Target, a DUF5666 domain-containing protein from Actinomycetota: MAVTLATLALAAPAQSAGLAKTTLTIRADGLDLSGKVKSPRSSCLGNRTVKVYKQAGSEQKPATDSVIGSDTSQRQGNVGEWSTGNSGISGKVYARTGKTAGCKGDSSETIRARR

Starting antibody Fv, with heavy (H:) and light (L:) chains each numbered sequentially: VH: EVQLQQSGAELVRAGSSVKMSCKASGYISEDDTTNWVKQRPGQGLEWIGYISFYYGRTKYNEKFKGKTTLTVDKSSSTAYMQLRSLTSEDSAVYFCARIAPRDGGRRLEYWGQGTTLTVSS VL: DIQMTQTTSSLSASLGDRVTISCRASQDVFNNVNWYQQKPDGTVKLLIYYANKLQSGVPSRFSGSGSGTDYSLTISNLEQEDIATYFCQQSLFTPYTFGGGTKLEIK

All structures and binding effects here are model predictions, not experimental findings.

## Mutant 1

H:p.Tyr55His + H:p.Gly105Arg + L:p.Asn32Phe was predicted to bind worse than the starting design. Originally, H:Tyr55 lay against target Asp29, while H:Gly105 and L:Asn32 hydrogen-bonded to the backbone of target Gly88 and Val67, respectively. The mutant could not be placed reliably, leaving the cause unknown.

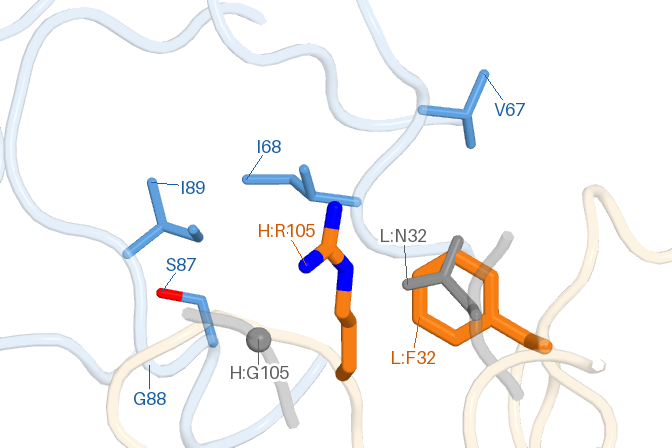
L:p.Asn32Phe and H:p.Gly105Arg near target Val67, Ile68 and Gly88, with old side chains gray, new ones orange and target residues blue. Only one of the repeated predictions is pictured each time, with dashes for its possible hydrogen bonds; the text counts only contacts that most of the models share.

## Mutant 2

H:p.Pro101Lys + H:p.Asp103Val + L:p.Phe93Tyr was predicted to weaken binding. In CDR-H3, H:Pro101 had grazed target Leu31 and Arg115, and H:Asp103 had hydrogen-bonded to target Ser90, which a valine side chain cannot do. L:Phe93 had rested on target Ser70 and Asp71. The new contacts were uncertain.

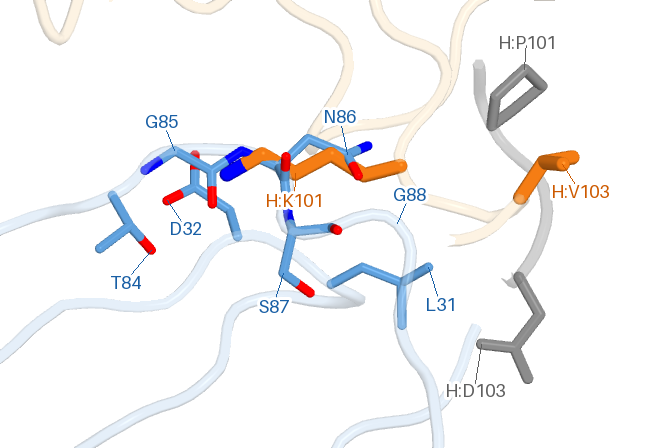
H:p.Pro101Lys and H:p.Asp103Val, overlaid on the earlier pose, near target Leu31 and Asn86 to Gly88.

## Mutant 3

For H:p.Asp31Ser + H:p.Arg57Lys + H:p.Arg107Tyr, the prediction was weaker binding. H:Asp31 had formed a salt bridge with target Arg115, and H:Arg57 with target Asp29 and Asp32; H:Arg107 had no stable contact. Removing the aspartate's charge may have hurt, but no dependable pose emerged to support this.

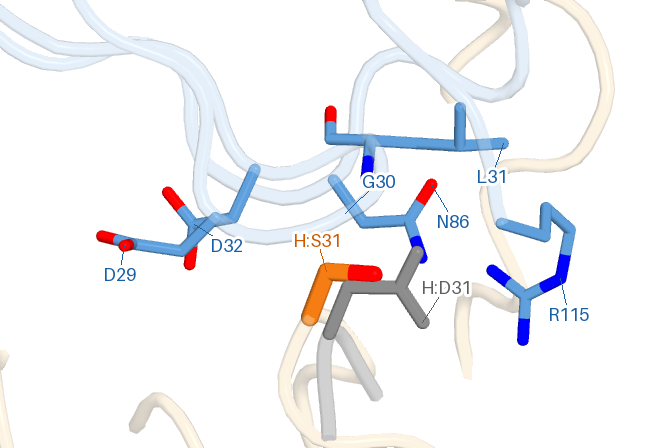
H:p.Asp31Ser, overlaid on the earlier pose, near target Leu31, Asn86 and Arg115.

## Mutant 4

H:p.Asp103Gly alone was predicted to bind more weakly. It removed the carboxylate that had hydrogen-bonded to target Ser90. That loss, or a floppier CDR-H3, might explain the result, although the binding geometry was unresolved.

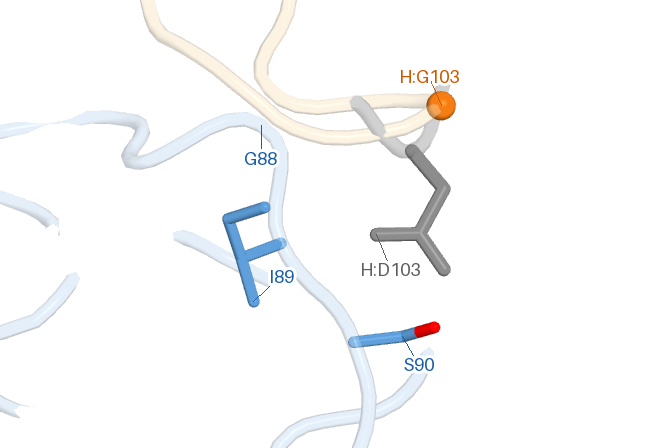
H:p.Asp103Gly, overlaid on the earlier pose, beside target Gly88 to Ser90.

## Mutant 5

L:p.Tyr50Ser + L:p.Leu92Asp + L:p.Phe93Ile was predicted to weaken binding. L:Tyr50 had only brushed target Ser66, whereas L:Leu92 and L:Phe93 had covered the strand from target Gly69 to Asp71. An aspartate might be repelled by that acidic residue, but the mutant's placement was too uncertain to tell.

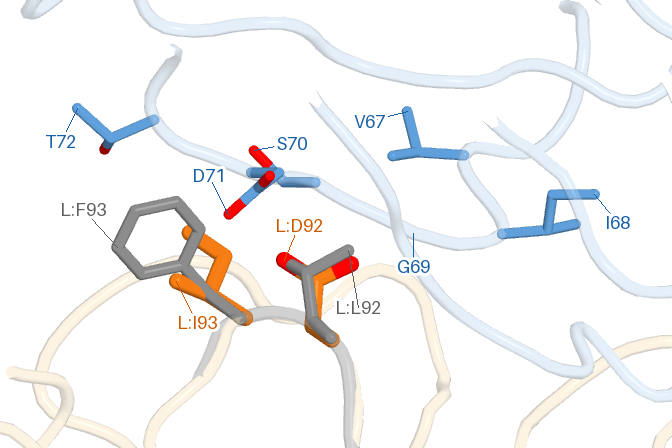
L:p.Leu92Asp and L:p.Phe93Ile, overlaid on the earlier pose, along target Val67 to Thr72.

## Mutant 6

H:p.Pro101Tyr + H:p.Gly104Tyr + L:p.Phe30Leu was predicted to bind worse. It put bulky rings into CDR-H3, where H:Gly104 had shared a backbone hydrogen bond with target Gly88, and shrank L:Phe30, which had leaned on target Val67. Without a trustworthy pose, the effects could not be separated.

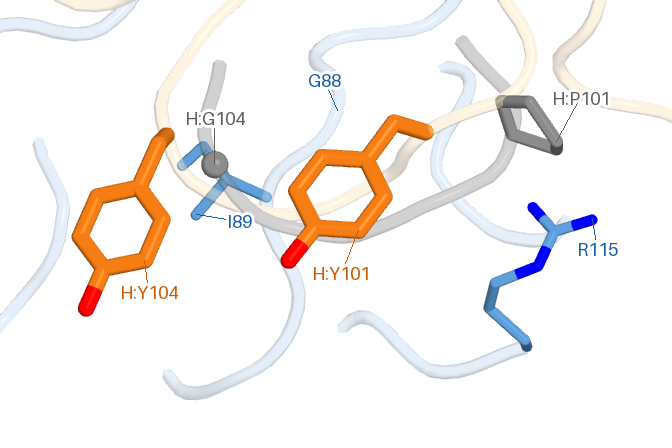
H:p.Pro101Tyr and H:p.Gly104Tyr, overlaid on the earlier pose, near target Gly88, Ile89 and Arg115.

## Mutant 7

With H:p.Gly104Arg, binding was predicted to weaken. A long, charged side chain replaced the glycine bonded to target Gly88. The charge may have been unwelcome in an already arginine-rich loop, though the new contacts could not be established.

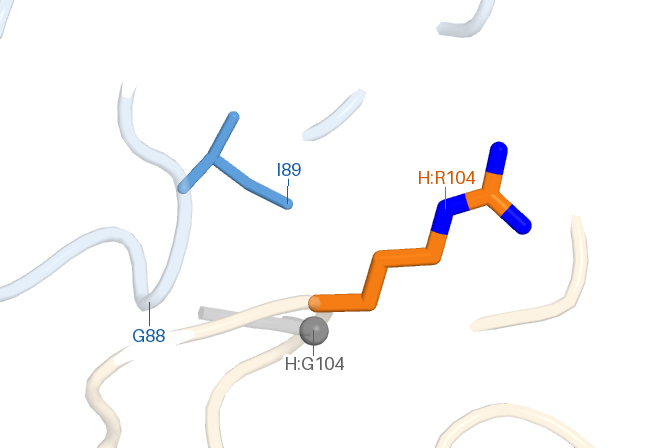
H:p.Gly104Arg beside target Gly88 and Ile89.

## Mutant 8

H:p.Gly104Tyr + L:p.Asn32Phe + L:p.Leu92Phe was predicted to bind far more tightly and became the running best. L:Phe32 traded the hydrogen bond to target Val67 for packing against target Ile68. L:Phe92 kept its backbone bond to target Ser70 and spread across Val67 to Ser70, where leucine had covered only Gly69. H:Tyr104 merely skimmed target Ser87 and Gly88, and the backbone bonds from H:104 and H:105 to Gly88 disappeared.

Burying this partly hydrophobic stretch under aromatic rings plausibly helped, but no substitution could be credited alone. L:Phe32 and H:Tyr104 had each appeared in a losing combination, so context seemed to matter.

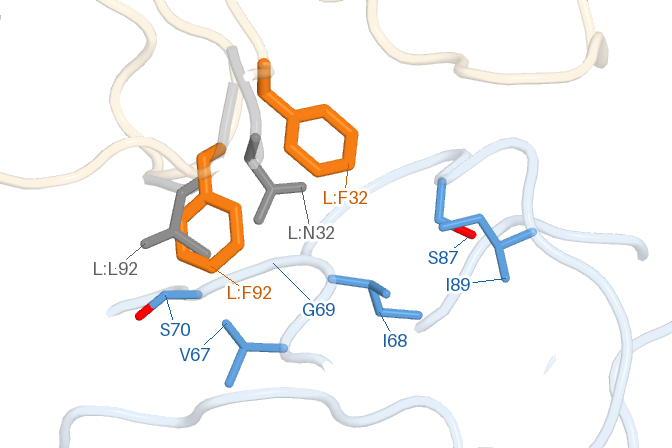
L:p.Leu92Phe and L:p.Asn32Phe against target Val67 to Ser70.

## Mutant 9

H:p.Tyr104Ser was predicted to bind worse than the new running best. Like tyrosine, serine made only glancing contact around target Gly88. However, backbone bonds from H:Gly105 to target Ser87 and from H:Tyr60 to target Gln74 were lost, suggesting that the ring helped indirectly, perhaps by steadying the pose.

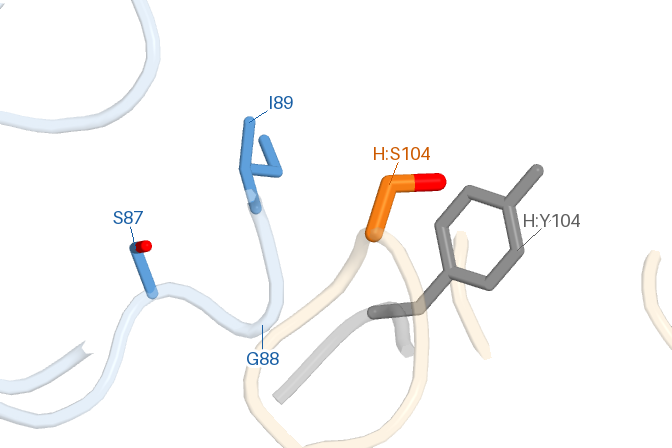
H:p.Tyr104Ser beside target Ser87 to Ile89.

## Mutant 10

L:p.Pro95Arg was predicted to strengthen binding greatly and was carried forward. Neither residue made lasting contact with the target. Next door, L:Thr94 exchanged its hydrogen bond to target Asp71 for packing there and gained a bond to the backbone of target Ser83, while H:Arg106 settled against target Asn86. Removing proline's constraint may have let CDR-L3 fit better, though these shifts did not clearly explain so large a gain.

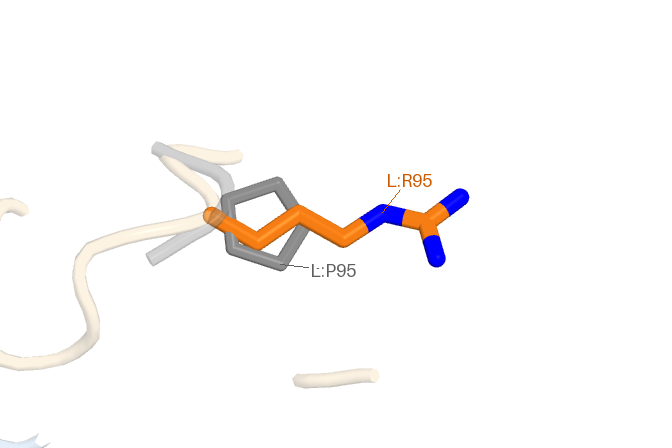
L:p.Pro95Arg, with no target residue close enough to be drawn.

## Mutant 11

H:p.Tyr50Ser was predicted to bind more weakly. In CDR-H2, the tyrosine had lain across target Thr84 and Gly85 and hydrogen-bonded to target Ser83 and the Gly85 backbone. Serine kept none of this, probably because it was too short to bring its hydroxyl to the strand.

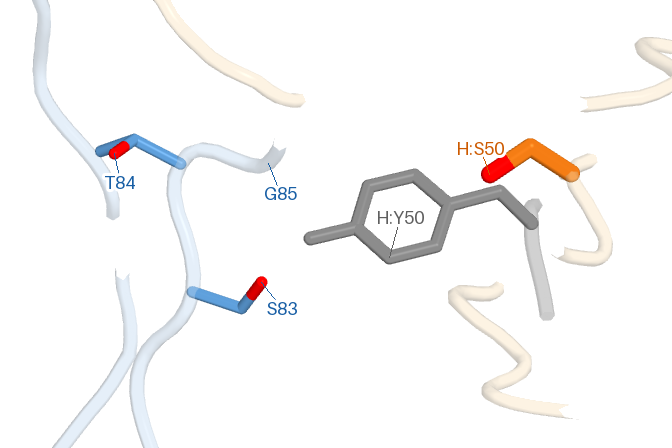
H:p.Tyr50Ser facing target Ser83 to Gly85.

## Mutant 12

H:p.Arg57Lys + H:p.Asp103Ser + H:p.Gly105Lys was predicted to weaken binding. H:Lys57 preserved the salt bridges to target Asp29 and Asp32 and hydrogen-bonded to target Ser34. H:Ser103 only grazed target Gly88, as the aspartate did by this stage, and H:Lys105 lost glycine's light contact with target Ser87 to Ile89. Bonds from H:Asp31 to target Asn86 and from H:Arg106 to target Thr84 also vanished, so the cost may have been indirect.

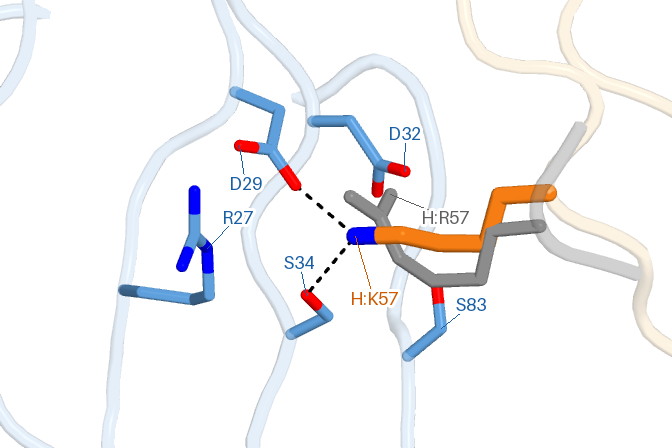
H:p.Arg57Lys near target Arg27, Asp29, Asp32 and Ser34.

## Mutant 13

H:p.Ser29Thr + H:p.Lys59Ile + L:p.Thr94Lys was predicted to bind far worse. H:Thr29 lost a marginal contact with target Arg115. H:Ile59 gave up lysine's salt bridge to target Asp71, its bond to the target Thr72 backbone and its packing on target Gln74. L:Lys94 took over the salt bridge but lacked threonine's bonds to the backbone of target Ser70 and Ser83. Relocating the charge apparently could not replace this hydrogen-bond network.

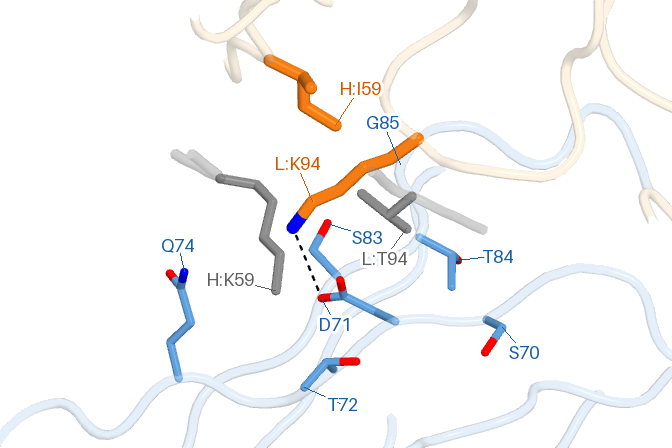
L:p.Thr94Lys and H:p.Lys59Ile near target Ser70, Asp71, Gln74 and Ser83.

## Mutant 14

For H:p.Asp31Tyr + H:p.Arg57Asn + H:p.Gly105Ser, weaker binding was predicted. H:Tyr31 rested against target Gly30 and Arg115 but lost the salt bridge to the latter. H:Asn57 offered a hydrogen bond to target Asp32 in place of arginine's salt bridges, and H:Ser105 held no persistent contact. Neutralizing both charged positions was the likeliest cause.

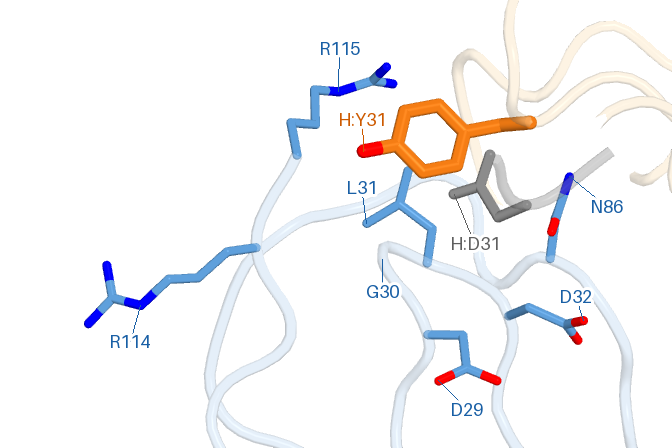
H:p.Asp31Tyr near target Gly30, Asn86 and Arg115.

## Final design

Mutant 10 was the overall best, carrying H:p.Gly104Tyr + L:p.Asn32Phe + L:p.Leu92Phe + L:p.Pro95Arg. It was predicted, with a confidently modelled interface, to bind far more tightly than the starting design.

Final sequence: VH: EVQLQQSGAELVRAGSSVKMSCKASGYISEDDTTNWVKQRPGQGLEWIGYISFYYGRTKYNEKFKGKTTLTVDKSSSTAYMQLRSLTSEDSAVYFCARIAPRDYGRRLEYWGQGTTLTVSS VL: DIQMTQTTSSLSASLGDRVTISCRASQDVFNFVNWYQQKPDGTVKLLIYYANKLQSGVPSRFSGSGSGTDYSLTISNLEQEDIATYFCQQSFFTRYTFGGGTKLEIK

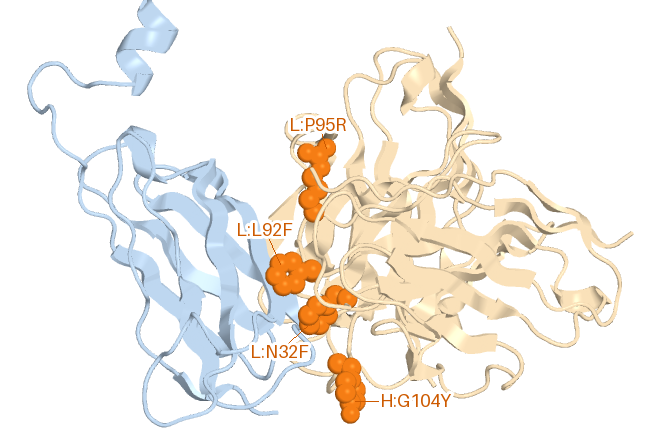
The final complex, with the target pale blue, the binder pale orange and side chains that differ from the start as orange spheres.

## What the predictions favored

The predictions favored aromatic cover on the target's strands: phenylalanines at L:32 and L:92 over Val67 to Ser70, and tyrosine at H:50 over Ser83 to Gly85. They also favored complementary charges, with H:Asp31 facing target Arg115, H:Arg57 facing target Asp29 and Asp32, and H:Lys59 facing target Asp71. L:Thr94 and H:Arg106 supplied hydrogen bonds to the target's backbone. Support for most of these came from contacts and combined substitutions.

Single substitutions favored arginine over proline at L:95 and tyrosine over serine at H:104, whose backbone bond to target Gly88 was present again in the final model. Changes to avoid included shrinking H:Tyr50, neutralizing the paired charges and, at least in the starting design, placing glycine at H:103 or arginine at H:104.